Engineer: The target is a transcriptional regulatory protein from Tistrella: MPTSIEHNVAYIAARVARHLERDLEEALRPEKIPVSTARVLALLADDQGRPMSELADAVLVDPPTMTKMIDRLVSQSLVFRAPDPDDRRRVLIFMAPRGEELWQRIAPAIARQQQRIEAAMGTADLNRLCRMLDDLTRA

The starting design is a 75-residue minibinder: MEELKKLIRKAMEAIEEKKPKSELFKYLRQIMKLVDENGLSEDEFIEIVGGFVTDEKQAEIAEYIISVVYDARHA

Predicted starting complex, target first:
């Protein structure tokens, strides 16, 4: 098979990511927050607290960028920093009450996007796709 | 007031008993919300939490709780 750009997996992945991100941007427009903020809140929604490095890896940004993002979210009272009570040298990031309220307003939109994808592809095919994409990160 | 005191007691116990962080920070978020809703100053909150302190260990725990609750107000 010819390896035209439209069949190149890196190109297809980039197109899919751009499409899904723009869809989320539209859904988040009433709250006027970037998708990156929504992703941080989603990662913090389990109330476990996360170190800065873990958030940076999960949101796919470098550490200085994540530091600036967290500083801004703290200034907006959406998240807060706290030393780990079991290891005061470790600083964890948590969702603040205002961040929890924002998360509750935006989480349905994020869930609807995933639900639409699942409806379009079927659960089995979506799970297979996710596994294949995850395997690519090891290729 | 009594709800706030209950939550402070639960947060201090969670730290003393090393309960899961998710439980501790659930209480701390509820405390933050009540403090904001009632317009409590940091000095007023310190006075309330100080009422729970009977030893040096509890003083350290109280200081931790105060710093987390009021640090959320700073950039």
């Amino acid at each position: 098979m010819p390896t035209s750009i439209e069949h190149n997996v890196a190109y297809i992945a980039a197109r899919v990511a751009r499409h899904l991100e723009r869809d989320l941007e539209e859904a988040l427009r009433p709250e006027k927050i970037p998708v990156s903020t929504a992703r941080v809140l989603a990662l913090l929604a389990d109330d476990q607290g996360r170190p800065m490095s873990e958030l940076a890896d999960a949101v796919l940004v470098d550490p200085p960028t994540m530091t600036k993002m967290i500083d801004r979210l703290v200034s907006q009272s959406l998240v807060f920093r706290a030393p780990d009570p079991d290891d005061r040298r470790r600083v964890l990031i948590f969702m603040a009450p205002r961040g929890e309220e924002l998360w509750q307003r935006i989480a349905p939109a994020i869930a609807r996007q995933q639900q639409r994808i699942e409806a379009a592809m079927g659960t089995a095919d979506l799970n297979r796709l996710c596994r294949m994409l995850d395997d690519l990160t090891r290729a | 007031m009594e709800e706030l005191k209950k939550l402070i007691r639960k947060a201090m116990e969670a730290i003393e008993e090393k309960k899961p962080k998710s439980e501790l920070f659930k209480y701390l978020r509820q405390i933050m919300k009540l403090v904001d809703e009632n317009g409590l100053s940091e000095d007023e909150f310190i006075e309330i939490v100080g009422g729970f302190v009977t030893d040096e260990k509890q003083a350290e725990i109280a200081e931790y709780i105060i710093s987390v609750v009021y640090d959320a107000r700073h950039a």

Where do they meet?

Analyst: The binder's second and fourth helices cover the target's strand residues Phe80, Ala82, Leu92 and Phe94, and the loop from Pro83 to Arg88. Nearby on the target lie Pro97 and the acidic Asp47 and Glu100. Every structure and every change in binding here comes from prediction, not measurement.

Engineer: What do Phe25Gln and Lys33Asn do together?

Analyst: Phe25 rests against the target's Phe80, Ala82, Pro85 and Phe94, while Lys33 grazes its Pro97 and Glu101. The mutant is predicted to bind more weakly, so the start stays. Gln25 keeps only Phe94, and Asn33 just brushes Pro97. A polar amide probably suits this hydrophobic patch poorly, though either mutation could contribute.

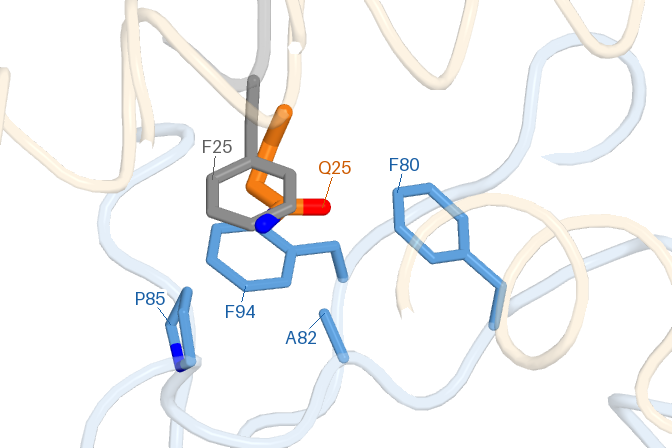
Phe25Gln beside the target's Phe80, Ala82, Pro85 and Phe94, with the old side chain gray, the new one orange and target residues blue. These views use one predicted model apiece and draw its polar contacts as dashes; the description keeps to bonds found in a majority of the models.

Engineer: And Phe25Tyr with Tyr64Trp?

Analyst: Phe25 covers that same patch. Tyr64 lies against the target's Pro83 and Arg88 and hydrogen-bonds to the Pro83 backbone. The pair is predicted to be harmless but no improvement, and is not kept. Tyr25 loses Phe80 and Pro85, while Trp64 holds the old contacts and adds Ala82 and Pro85. The larger ring may offset the losses at 25.

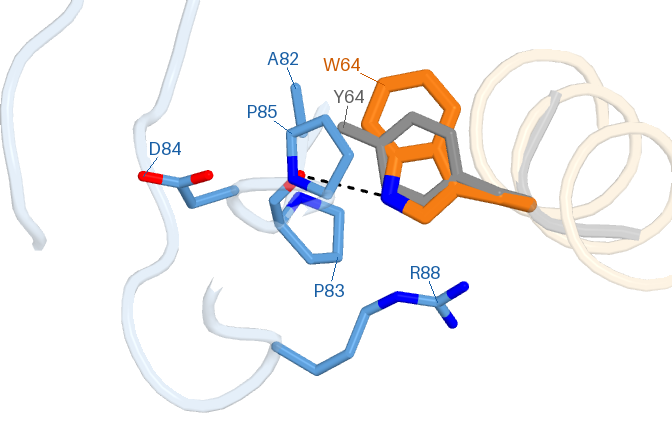
Tyr64Trp, with the old binder laid onto the new pose, near the target's Ala82, Pro83, Asp84, Pro85 and Arg88.

Engineer: What about Ala75Gln?

Analyst: Ala75, the binder's last residue, touches the target's Ser75. The mutation is predicted to be helpful, making this the best design so far. Gln75 only grazes the target's Arg81, which explains little, although a longer polar side chain could reach farther along that strand.

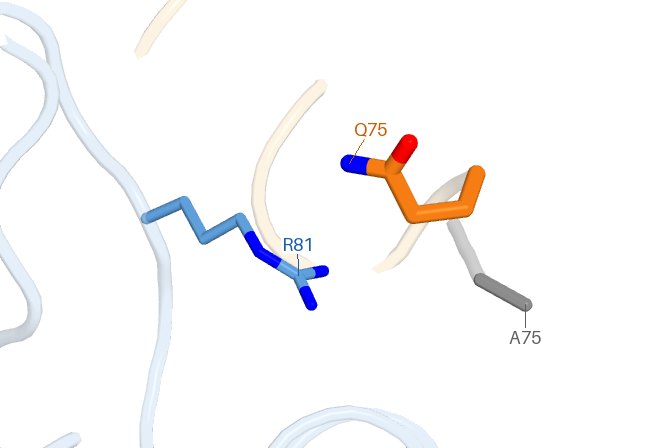
Ala75Gln near the target's Arg81, with the old binder laid onto the new pose.

Engineer: How do Lys10Leu, Lys26Arg and Lys57Arg fare?

Analyst: None of these lysines has a lasting contact with the target. The mutant is expected to be a weaker binder and is dropped. The replacements make no lasting contact either, but the binder's Lys21 comes away from the target's Pro85 and Leu92, and its Ala72 from Phe80. The effect looks indirect, with no identifiable culprit.

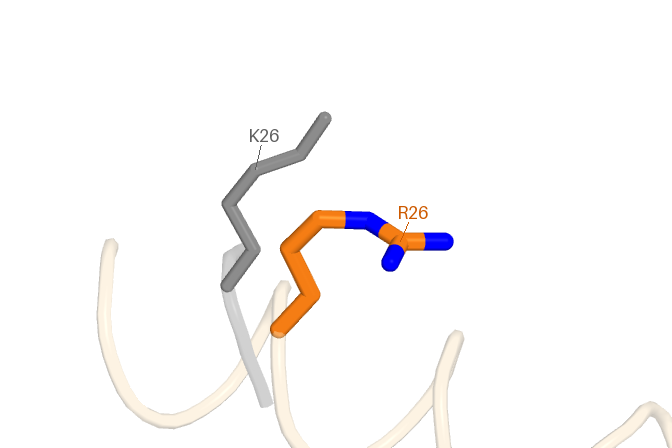
Lys26Arg, with no target residue close enough to be drawn.

Engineer: What happens with Met32Ile, Ser67Met and Asp71Asn?

Analyst: Met32 sits against the target's Phe80 and Pro97, while Ser67 and Asp71 have no consistent partner. This combination is predicted to bind more tightly and becomes the best design so far. Ile32 retains both contacts, Met67 settles on the target's Pro83, and Asn71 lightly touches Arg81, Ala82 and Pro83. Extra nonpolar contact with the proline is a plausible reason, but the three cannot be separated.

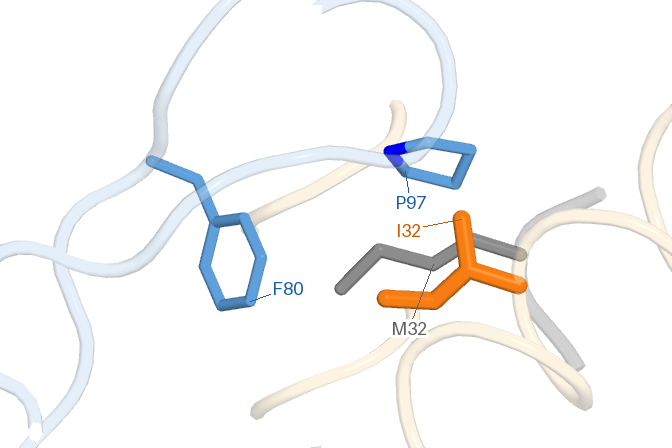
Met32Ile beside the target's Phe80 and Pro97.

Engineer: From there, what about Ile32Tyr and Gln75Lys?

Analyst: Ile32 bridges the target's Phe80 and Pro97. In this design, Gln75 lies against Phe80 and Arg81 and hydrogen-bonds to the Arg81 backbone. The mutant is predicted to bind much more weakly and is set aside. Tyr32 adds the target's Ala96, but Lys75 merely skims the target's Ser75. The binder shifts, and its Phe25 leaves Phe80. Tyrosine may be too bulky, or lysine unwelcome near Arg81.

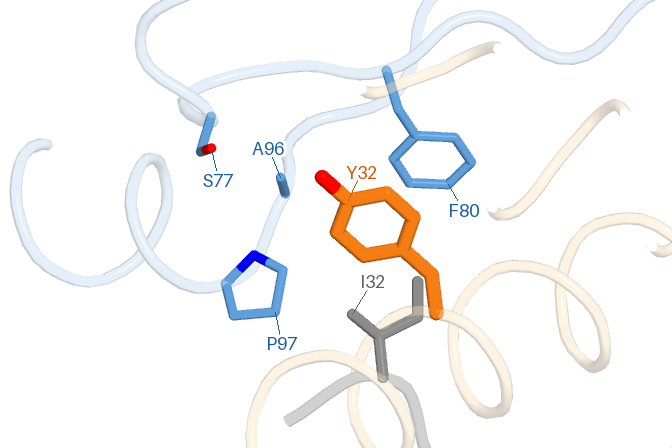
Ile32Tyr among the target's Ser77, Phe80, Ala96 and Pro97.

Engineer: And Phe25Leu alone?

Analyst: Here Phe25 contacts the target's Phe80, Pro85 and Phe94. The mutation is predicted to be very harmful, so phenylalanine stays. Leu25 keeps both aromatic partners but loses Pro85, and the binder's Gln75 no longer rests on Arg81. Hydrophobicity alone seems insufficient: the patch probably needs a broad, flat ring.

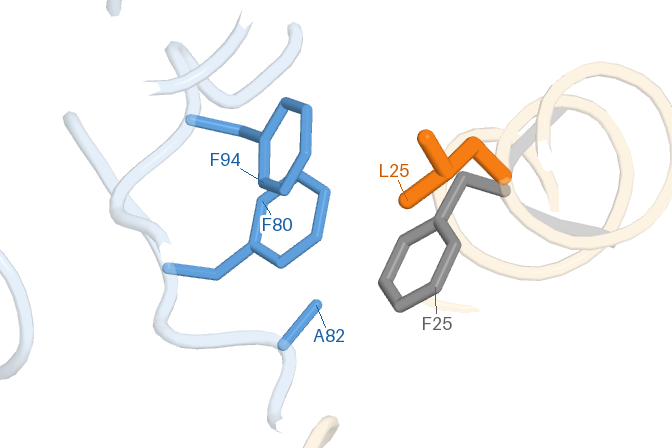
Phe25Leu near the target's Phe80, Ala82 and Phe94, with the old binder laid onto the new pose.

Engineer: What do Arg29Leu and Ile32Leu do?

Analyst: Arg29 forms salt bridges with the target's Asp47 and Glu100 and lies along Ala96 and Pro97. Ile32 touches Phe80 and Pro97. A much weaker binder is expected, and neither mutation is kept. Leu32 has the same partners, and Leu29 still meets Ala96 and Pro97, but both salt bridges vanish, as does one from the binder's Lys33 to Glu101. Lost charge pairing is the likeliest cause.

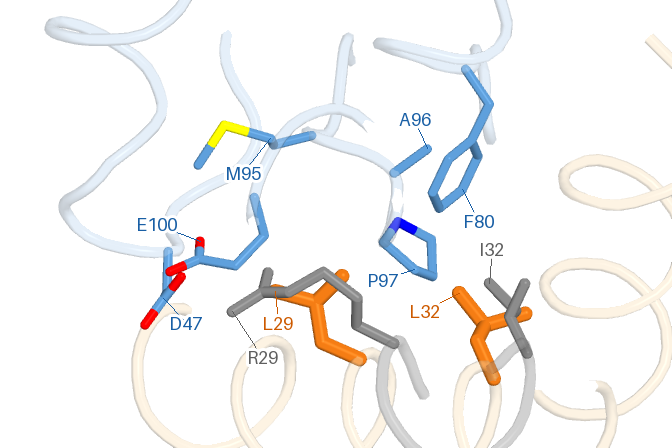
Arg29Leu and Ile32Leu with the target's Asp47, Phe80, Met95, Ala96, Pro97 and Glu100.

Engineer: How about Arg29Asn with Ala72Gly?

Analyst: Arg29 holds those two acids, and Ala72 sits on the target's Phe80. Together the mutations are predicted to be very harmful and are discarded. Asn29 touches Pro97 and hydrogen-bonds to the target's Met95 backbone, but a short, neutral side chain cannot replace the salt bridges. Gly72 hardly reaches Phe80 and may also loosen its helix.

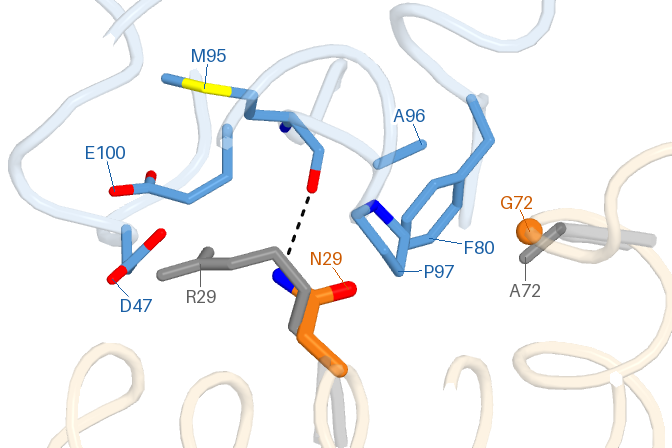
Arg29Asn and Ala72Gly with the target's Asp47, Phe80, Met95, Ala96, Pro97 and Glu100.

Engineer: And Arg29Asn with Tyr64Glu and Gln75Ser?

Analyst: Arg29 pairs with the target's acids, Tyr64 covers its Pro83, Pro85 and Arg88, and Gln75 meets its Phe80 and Arg81. This mutant is predicted to bind far more weakly and is not kept. No reliable bound arrangement emerges, so its contacts cannot be read. Removing both the charge pairs and an aromatic ring may be too much, and the serine cannot be judged separately.

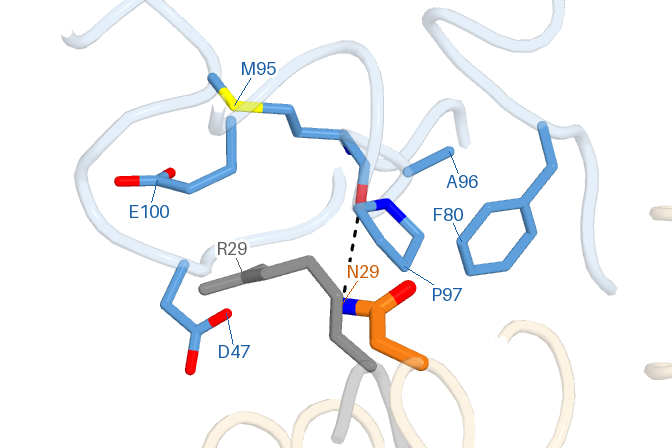
Arg29Asn with the target's Asp47, Phe80, Met95, Ala96, Pro97 and Glu100.

Engineer: What about Lys26Arg with Gln75Glu?

Analyst: Lys26 now brushes the target's Asp47, while Gln75 has its packing and backbone hydrogen bond at Arg81. The pair is predicted to be harmful and is dropped. Neither new residue holds a contact, and the binder moves, taking its Ser22 off Asp47 and its Phe25 off Phe80. A second negative charge beside the chain's terminal carboxylate may be unfavorable.

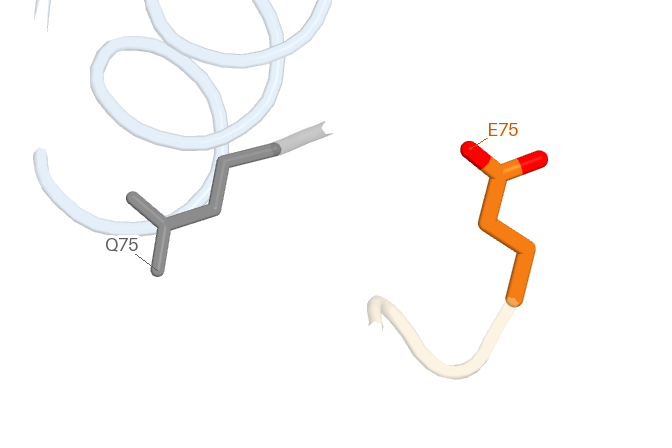
Gln75Glu, with the old binder laid onto the new pose and no target residue close enough to be drawn.

Engineer: How do Ile32Val, Glu60Gln and Gln75Met fare?

Analyst: Ile32 spans the target's Phe80 and Pro97, Glu60 grazes its Arg88, and Gln75 lies on Phe80 and Arg81. The mutant is expected to be a weaker binder, leaving the best design so far unchanged. Val32 reaches only Pro97, Gln60 still grazes Arg88, and Met75 just skims the target's Ser75 and Ser77. Reduced cover of Phe80 may contribute.

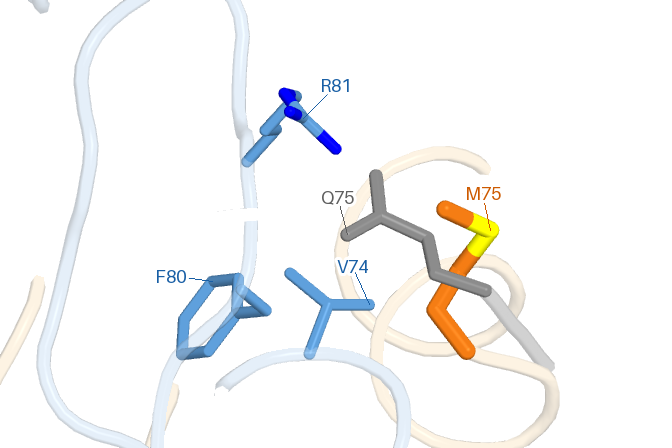
Gln75Met near the target's Val74, Phe80 and Arg81.

Engineer: And Lys26Arg with Gln75Ser?

Analyst: Again, Lys26 is at the edge of the target's Asp47, and Gln75 is against Phe80 and Arg81. This mutant is predicted to bind more tightly and becomes the best design so far. Arg26 has no regular partner, while Ser75 touches the target's Val74 and hydrogen-bonds to its backbone. The earlier Lys26Arg and Gln75Glu mutant differs only at 75, so the predictions prefer serine to glutamate there, perhaps because it is small and neutral.

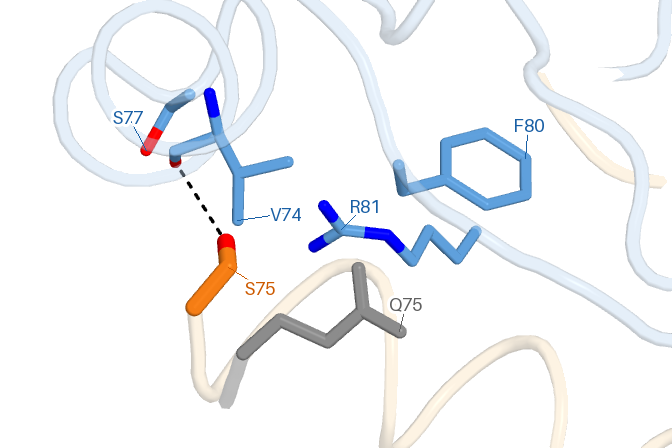
Gln75Ser near the target's Val74, Ser77, Phe80 and Arg81.

Engineer: What does Val68Leu do?

Analyst: Val68 nestles against the target's Phe80 and Ala82. The mutation is predicted to be very harmful, so valine stays. Leu68 keeps Ala82 but loses Phe80. Both side chains are hydrophobic, which points to shape: leucine is longer and branches farther from the backbone, and probably fits this space badly.

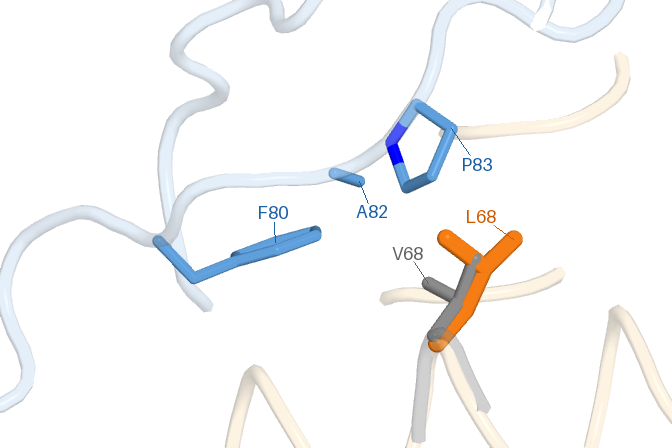
Val68Leu beside the target's Phe80, Ala82 and Pro83.

Engineer: What about Met1Gly, Gly51Glu and Ser75Gln?

Analyst: Met1 and Gly51 make no sustained contact, and Ser75 bonds to the backbone of the target's Val74. The set is predicted to be harmless, with no clear gain, and is not adopted. Gly1 and Glu51 also lack partners, and Gln75 only brushes the target's Val74 and Ser75. The serine's hydrogen bond therefore seems dispensable, unless the other mutations compensate.

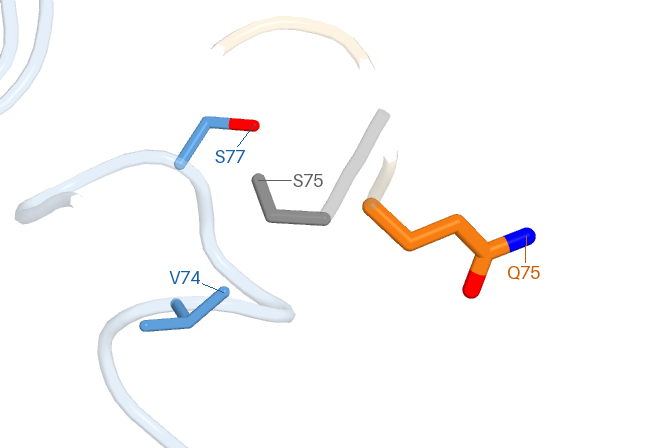
Ser75Gln near the target's Val74 and Ser77.

Engineer: And Leu28Ile with Tyr70Met?

Analyst: Neither Leu28 nor Tyr70 consistently touches the target. The mutant is expected to be a stronger binder and becomes the best design so far. Ile28 just reaches the target's Phe80, and Met70 has no steady partner. Those contacts hardly explain the gain, which might come from packing within the binder.

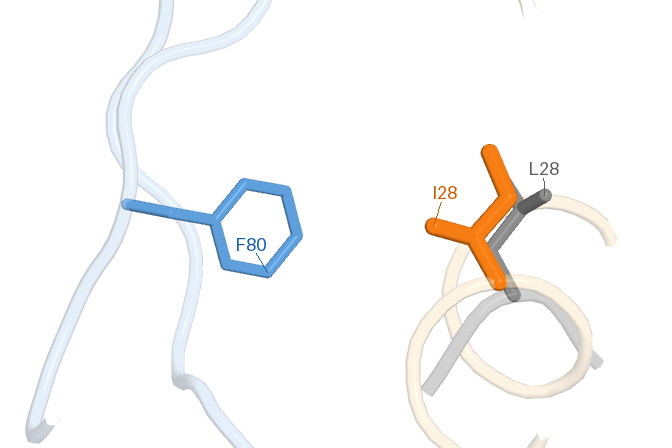
Leu28Ile near the target's Phe80.

Engineer: Which design is best overall?

Analyst: That last one, which carries Lys26Arg, Leu28Ile, Met32Ile, Ser67Met, Tyr70Met, Asp71Asn and Ala75Ser. It is predicted to bind much more tightly than the start, with a confidently modelled interface in which Arg26 now rests on the target's Asp47. Its sequence is: MEELKKLIRKAMEAIEEKKPKSELFRYIRQIIKLVDENGLSEDEFIEIVGGFVTDEKQAEIAEYIIMVVMNARHS

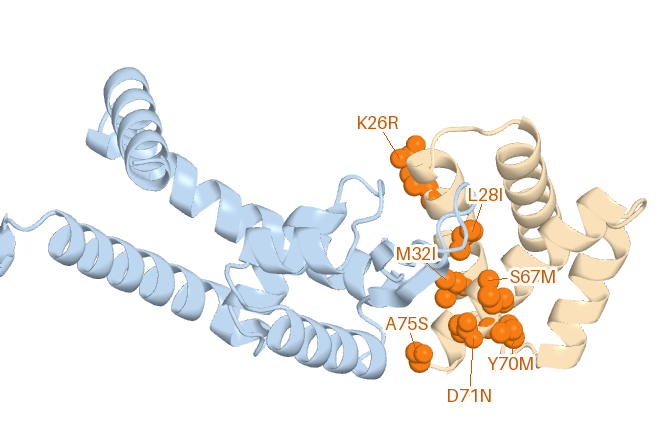
The whole final complex, with the target pale blue, the binder pale orange and side chains that differ from the start as orange spheres.

Engineer: So what does this target want from a binder?

Analyst: The predictions favor closely fitted nonpolar cover around the target's Phe80. The clearest evidence is for the binder's Phe25 and Val68, where leucine alone is predicted to be very harmful. Ile32 and Ala72 complete that cover.

At the edges, they favor Arg29 between the target's Asp47 and Glu100, an aromatic ring at 64, and Met67 on the target's Pro83, though these are tested only in combinations. The binder's Lys21 pairs with the target's Asp84 and Asp86 but is never mutated. At 75, a neutral polar serine or glutamine is preferred.

They argue against a smaller side chain at 25, a longer one at 68, losing the positive charge at 29 and, less certainly, tyrosine or valine at 32 and a charged side chain at 75.